Engineer: The target is a cyclophilin-like domain-containing protein from Eubacteriales: MADNQIRVTVGSSSFIVNLEDNETAKALREMLADEDLTISASNYGGFEKVCQLGKTLPRNDNQITTEAGDVMLYSGNQIVFFYGANSWSYTKIGKVEASSIEELENVLSGSETEVILSLK

The starting binder is this nanobody: EVQLVESGGGLVQAGGSLRLSCAASGFTFSSYNMGWYRQAPGKQRVVVASIFINGITAYPDSVKGRFTISRDNAKNTVYLQMNSLKPEDTAVYYCAKNDGGHRDTLHWGQGTQVTVSS

Folding the sequences together gives this model.
Amino acid sequence: MADNQIRVTVGSSSFIVNLEDNETAKALREMLADEDLTISASNYGGFEKVCQLGKTLPRNDNQITTEAGDVMLYSGNQIVFFYGANSWSYTKIGKVEASSIEELENVLSGSETEVILSLK
Amino acid sequence: EVQLVESGGGLVQAGGSLRLSCAASGFTFSSYNMGWYRQAPGKQRVVVASIFINGITAYPDSVKGRFTISRDNAKNTVYLQMNSLKPEDTAVYYCAKNDGGHRDTLHWGQGTQVTVSS
Repeated sequence: MADNQIRVTVGSSSFIVNLEDNETAKALREMLADEDLTISASNYGGFEKVCQLGKTLPRNDNQITTEAGDVMLYSGNQIVFFYGANSWSYTKIGKVEASSIEELENVLSGSETEVILSLK
Repeated sequence: EVQLVESGGGLVQAGGSLRLSCAASGFTFSSYNMGWYRQAPGKQRVVVASIFINGITAYPDSVKGRFTISRDNAKNTVYLQMNSLKPEDTAVYYCAKNDGGHRDTLHWGQGTQVTVSS
């Protein structure tokens, strides 16, 4: 994987996220260099899967209208994978690789309650 | 208390149109994203239209071009215009309030039945 990419695993599926060039994405990548993260997740609103990070990342929030594939930081401590649209205050982390976006709703909308983030 | 009351459902032939309304009270209406969801028998409740506080709207492909969501903040009302209705649009339609912030559950109305006959 390239230096600006991470892997996200949900159940038996995985996809690649291309990271933003910002302090938030850099901090996340540094955490993953130390160890993989298995984090608790839930669905909200029919458009996103929300993962509780358990710690705070740097934030620079802006009003953003999301689309499928967007990966956002909410409130400094939640990583959000969008498979639909919402409009709220987020810090952008990255974007799911284009080849995976069409299937993203199928991968994310299920009942899985854990997401694994990794550099491999 | 938050109240959402849907109306305008009914029986309509395929190809027809309906306009749903949702009267909202008990919260500062203009501060929340609003949406329409539907639930067909034996199916999960799914989003069919969203309207955000900045006025932007979003639709899944299954209804895009046929359904239009709108809101009137002066009347605390959200609408769903449904055109070119198909039998697969048959469902209970729910108005929903969300905070956009992932902190609380969605609030739902009681729903209004839409039945599209062939």

Where do they meet?

Analyst: On an aromatic-rich target surface, with Y44, E48, V50, T65, Y74, S87, W88 and Y90 in strands and G45, A85 and N86 in loops. Numbering is sequential along each chain, not an antibody scheme. The binder's CDR3 sets H102 among the target's tyrosines, hydrogen bonding to E48 and Y90. N33 in CDR1 bonds to target N86 and S87, F52 in CDR2 covers target T65 and A85 through S87, and framework Y37 bonds to the backbone of target G45. All structures and outcomes here come from a prediction model, not from measurement.

Engineer: What happens with the binder substitutions A58→F in CDR2 and G100→K and G101→M in CDR3?

Analyst: The predicted effect is strongly negative. A58 only grazes target A85, but the glycine backbones hydrogen bond to target W88 and Y74. The variant has no reliable placement, perhaps because long side chains disturb that stretch of loop.

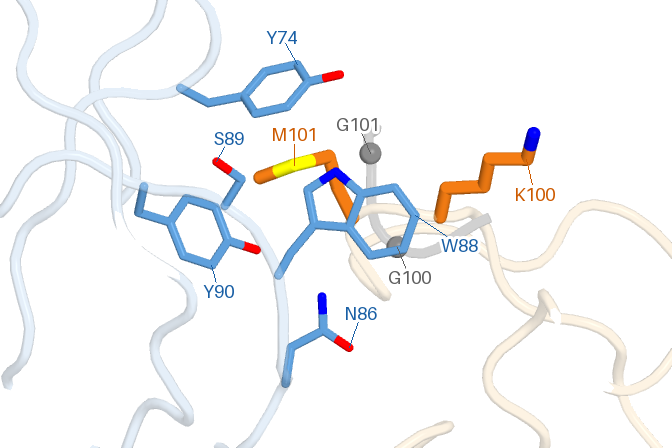
Binder G100→K and G101→M overlaid on the earlier pose, with old side chains gray, new ones orange, and target residues, including Y74 and W88, blue. Throughout, dashed lines are the polar contacts of just the one model drawn; the text counts only contacts that most of the models share.

Engineer: And F29→V in CDR1, with G101→P and R103→L?

Analyst: That comes out far behind in the prediction, so the starting design stays. Binder F29 has no stable contact, while G101 and R103 both hydrogen bond to target Y74. Disrupting those bonds may be why no convincing complex forms.

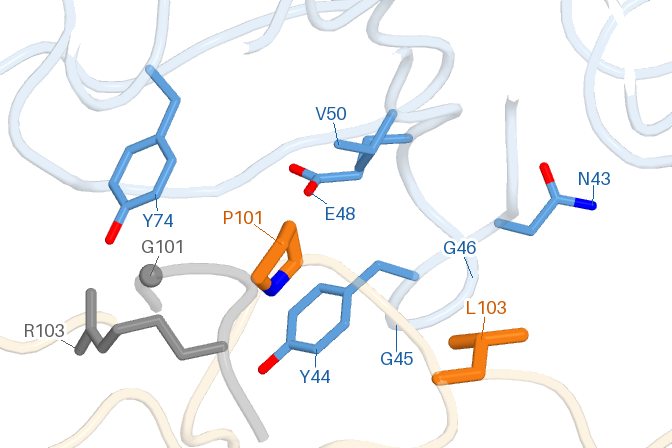
Binder R103→L and G101→P on the earlier pose, near target Y44, V50 and Y74.

Engineer: What about F29→V with L106→I in CDR3?

Analyst: It outperforms the start in silico by a wide margin and becomes the best design so far. Binder L106 only brushes target Y44 and G45, whereas isoleucine, branched nearer the backbone, rests against Y44. Binder I56 loses its packing with target T65, and D99 its bond to Y44. V29 has no lasting contact, so I106 is the likelier cause, though neither substitution is isolated.

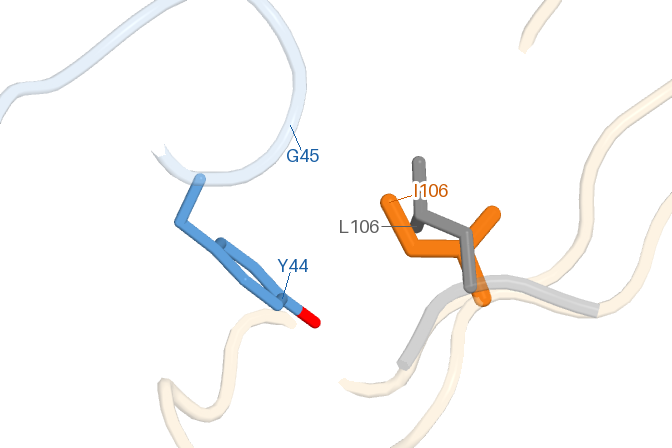
Binder L106→I beside target Y44 and G45.

Engineer: From there, N98→M and G101→N in CDR3?

Analyst: This step underperforms badly in silico, with no dependable pose. Binder N98 lightly touches target Y44 and F47, and the G101 backbone now bonds to Y44. Asparagine may not suit that backbone shape, but methionine could also be responsible.

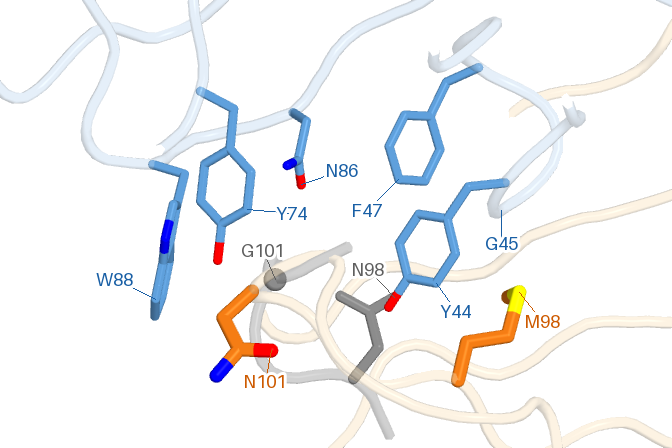
Binder G101→N and N98→M near target Y44, F47 and N86.

Engineer: How do N33→G, N54→S in CDR2, and G100→W fare?

Analyst: They come out far behind in the prediction, and the binder's position becomes uncertain. N54 has only light contact, but glycine at 33 removes the amide that bonds to target N86 and S87. Tryptophan also adds bulk where the G100 backbone bonds to target N86.

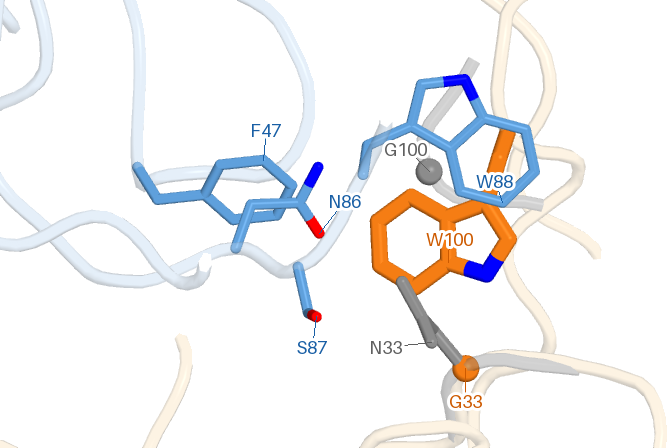
Binder G100→W and N33→G on the earlier pose, by target N86, S87 and W88.

Engineer: Suppose the step is N54→F, N98→K and G101→P.

Analyst: The predicted effect is sharply negative, with no credible pose. Binder N54 and N98 sit loosely against the target, while the G101 backbone bonds to target Y44. Bulk, charge and rigidity arrive together, so the cause is unresolved.

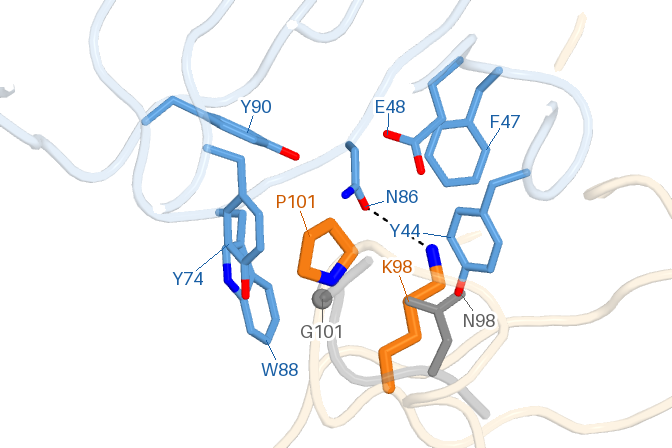
Binder G101→P and N98→K near target Y44, F47 and Y74.

Engineer: What of N98→Q, R103→L and D104→A, all in CDR3?

Analyst: They come out ahead in the prediction and are carried forward. Glutamine, a carbon longer than asparagine, reaches a hydrogen bond with target N86. R103 has no persistent contact by now, whereas leucine lays a nonpolar surface on target Y44. Alanine keeps position 104's backbone bond to Y44. Binder I56 regains target T65, while the bonds from G100 to target N86 and H102 to target Y90 disappear. No single substitution can take the credit.

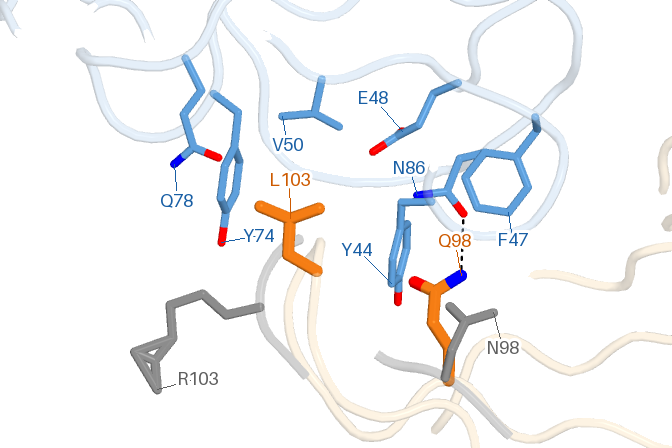
Binder N98→Q and R103→L with target Y44, V50, Y74 and N86.

Engineer: And I53→S in CDR2 with G101→P?

Analyst: The pair greatly underperforms the best design so far in silico. Serine loses I53's faint contact with target W88. Proline fits against target Y74 and W88 and gains a backbone bond to N86, more than glycine's light contacts offer. But the binder shifts, losing the hydrogen bonds of Y37 and A104 and the packing of I56, which probably outweighs the gain.

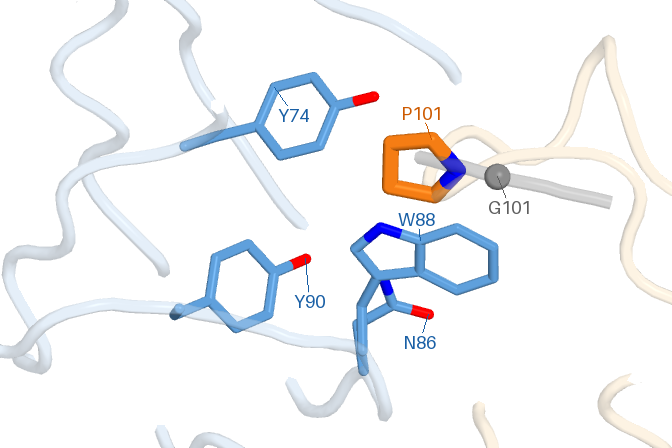
Binder G101→P among target Y74, N86 and W88.

Engineer: What do G100→M, G101→P and A104→D give?

Analyst: The predicted effect is about neutral, and they are not kept. Methionine leans on target W88, which glycine only skims, and proline just reaches target Y74. Position 104 loses its backbone bond to target Y44, so gain and loss may cancel.

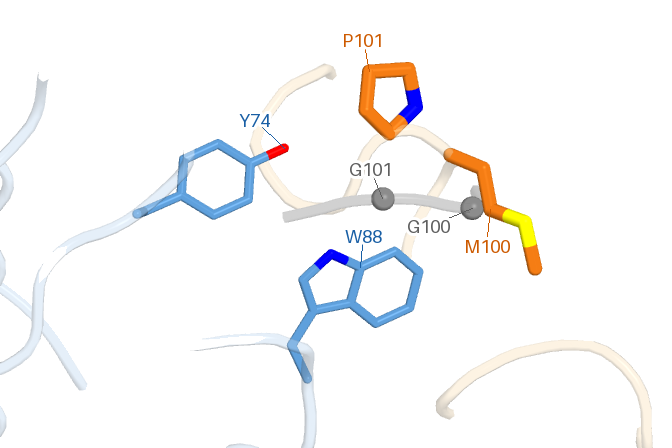
Binder G101→P and G100→M beside target Y74 and W88.

Engineer: Then G100→M with T105→S, also in CDR3?

Analyst: That comes out behind in the prediction. Here methionine merely grazes target W88, as glycine does, and neither residue at 105 holds a contact. Binder Q98 gains packing with target Y44, while I56 loses T65. The contacts do not clearly explain the decline.

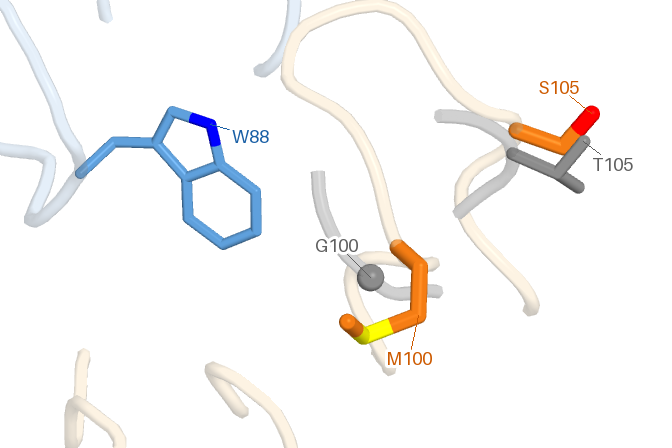
Binder G100→M and T105→S, shown with target W88.

Engineer: And G100→M, G101→P and T105→S together?

Analyst: The predicted effect is positive, making this the best design so far. M100 settles against target W88, P101 and S105 brush target Y74 and Y44 respectively, and H102 recovers its bond to target Y90. Only proline separates this from the previous variant, so it helps in this setting, perhaps by stiffening the loop to present methionine. Its earlier appearances show that it is not enough in every setting.

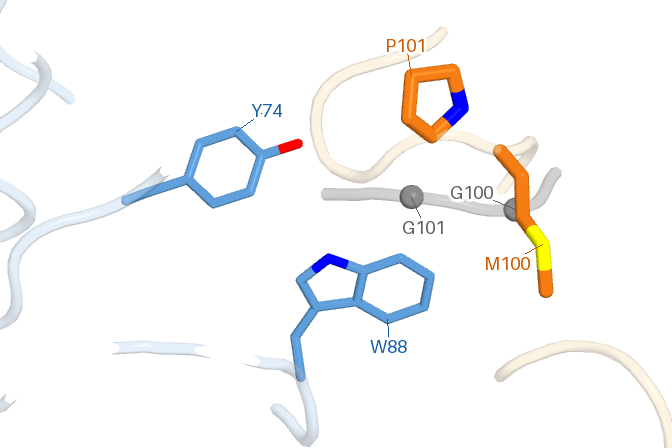
Binder G101→P and G100→M next to target Y74 and W88.

Engineer: How about N54→D with the reversions Q98→N and L103→R?

Analyst: They underperform heavily in silico, leaving no trustworthy pose. The shorter amide at 98 may fall short of target N86, and arginine puts charge where L103 nestles against target Y44, V50 and Y74. Aspartate adds another charge near target T65 and S87.

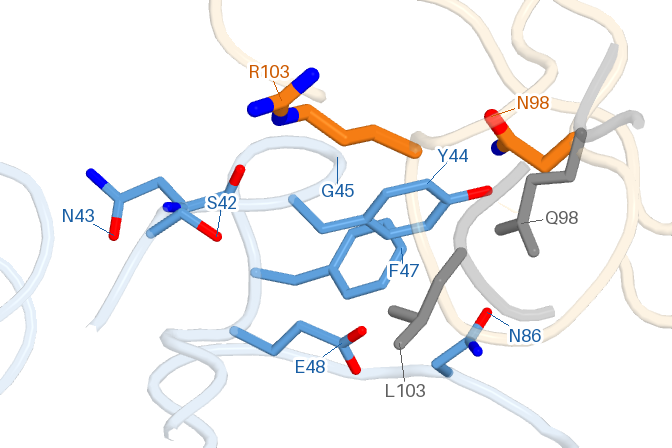
Binder L103→R and Q98→N on the earlier pose, near target Y44, E48 and N86.

Engineer: What follows from N33→S, Q98→A and L103→S?

Analyst: A large negative predicted effect, and no settled placement. All three side chains shrink, plausibly giving up the amide bonds to target N86 along with leucine's hydrophobic packing.

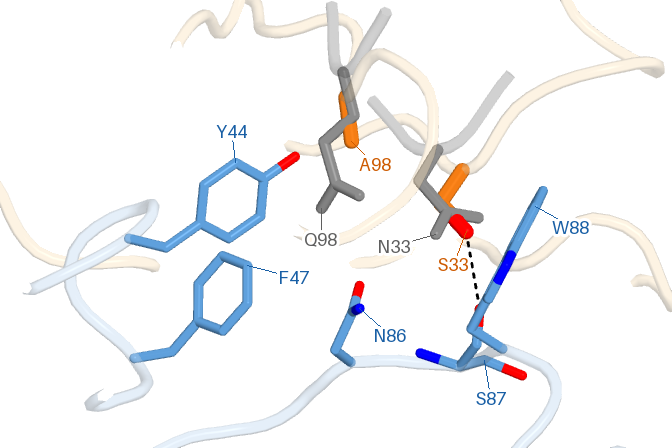
Binder N33→S and Q98→A by target N86, S87 and W88.

Engineer: And H102→W, L103→I and I106→V?

Analyst: These come out far behind in the prediction. Tryptophan contacts target Y44, V50, Y74 and Q78, but lacks histidine's hydrogen bonds to E48, Y74, N86 and Y90. I103 scarcely meets target Y44, V106 loses it, and M100 no longer presses on target W88, although P101 packs more closely. A larger ring apparently cannot replace the polar network, though the other substitutions may share the blame.

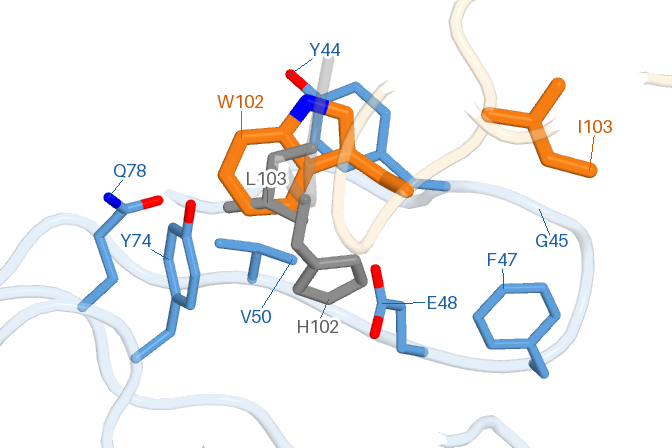
Binder H102→W and L103→I, with the old binder laid onto the new pose, near target Y44, V50, Y74 and Q78.

Engineer: What about N33→Q, D99→I and P101→I?

Analyst: The predicted effect is strongly negative, and the complex is poorly defined. Binder D99 and P101 touch target Y44 and Y74 only lightly, but may shape CDR3. Glutamine could also be too long to reproduce N33's bonds to target N86 and S87.

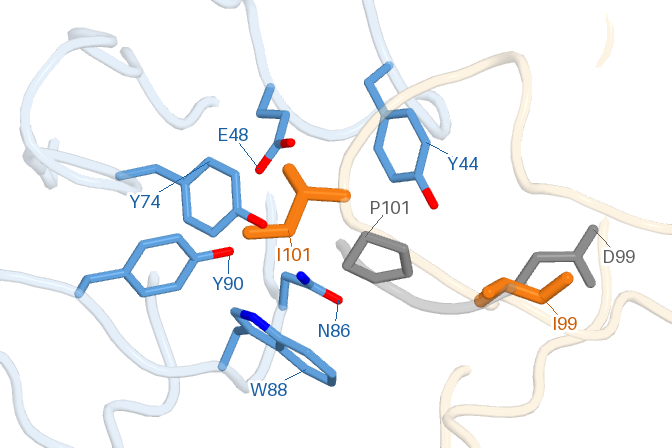
Binder P101→I and D99→I on the earlier pose, near target Y44, Y74 and W88.

Engineer: Suppose it is F52→S, H102→W and I106→M.

Analyst: That underperforms severely in silico, without a reliable pose. Serine removes the ring covering target T65 and A85 through S87, tryptophan replaces the extensively bonded histidine, and flexible methionine replaces isoleucine against target Y44. Any of these could matter.

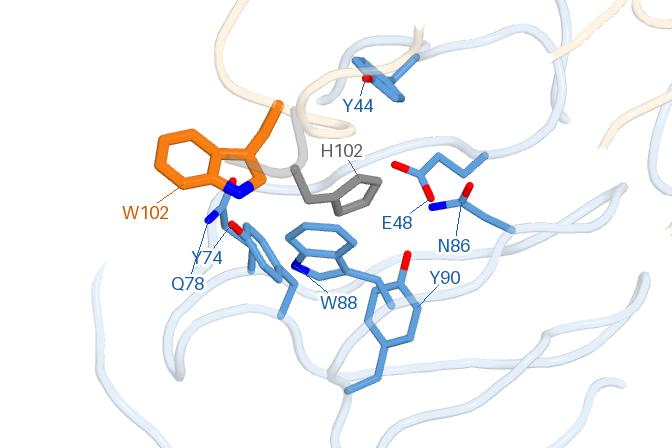
Binder H102→W on the earlier pose, among target Y44, E48, Y74 and Y90.

Engineer: And S105→P with I106→L?

Analyst: The pair comes out far behind in the prediction, with no clear docking. S105 only skims target Y44, but proline may bend the neighboring backbone. Leucine may also forfeit I106's fit against Y44, consistent with its loose contact in the starting design.

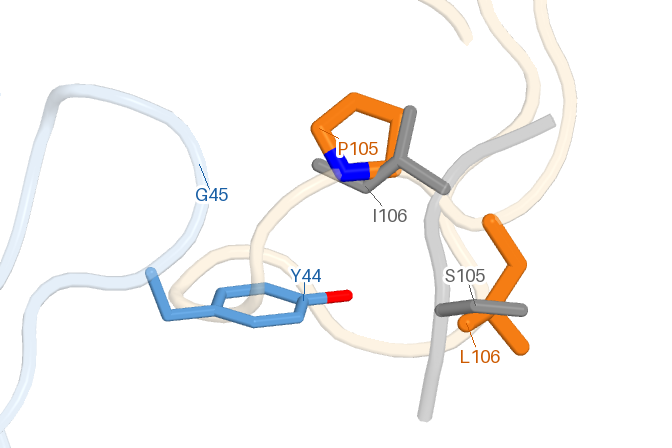
Binder I106→L and S105→P on the earlier pose, beside target Y44 and G45.

Engineer: Which design is best overall?

Analyst: The one carrying F29→V, N98→Q, G100→M, G101→P, R103→L, D104→A, T105→S and L106→I. It far outperforms the start in silico, with a confidently predicted interface: EVQLVESGGGLVQAGGSLRLSCAASGFTVSSYNMGWYRQAPGKQRVVVASIFINGITAYPDSVKGRFTISRDNAKNTVYLQMNSLKPEDTAVYYCAKQDMPHLASIHWGQGTQVTVSS

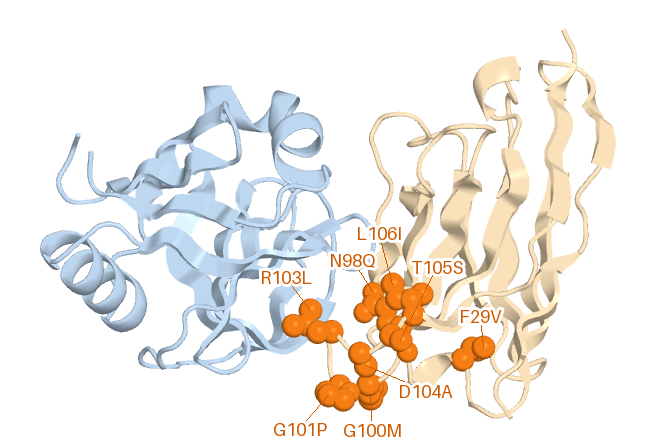
The whole final complex, with the target pale blue, the binder pale orange, and side chains that differ from the start as orange spheres.

Engineer: So what does this target want from a binder?

Analyst: The predictions favor a hydrogen-bonding center surrounded by nonpolar packing. Binder H102 lies among the target's aromatic rings and bonds to E48, N86 and Y90, while the amides of binder N33 and Q98 also engage target N86. Around them, hydrophobic side chains suit the surface: L103 on target Y44, V50 and Y74, I106 on Y44, and M100, accompanied by P101, on W88. The binder's aromatic F52 and Y37 cover the target's T65 and G45 regions, and its A104 backbone bonds to target Y44.

The predictions disfavor combinations that replace binder N33 or H102, shorten Q98, make 103 polar again, or exchange I106, even for a similar residue. Because these substitutions come in groups, each warning is an inference, and position 101 shows that the same residue can fare very differently depending on what changes with it.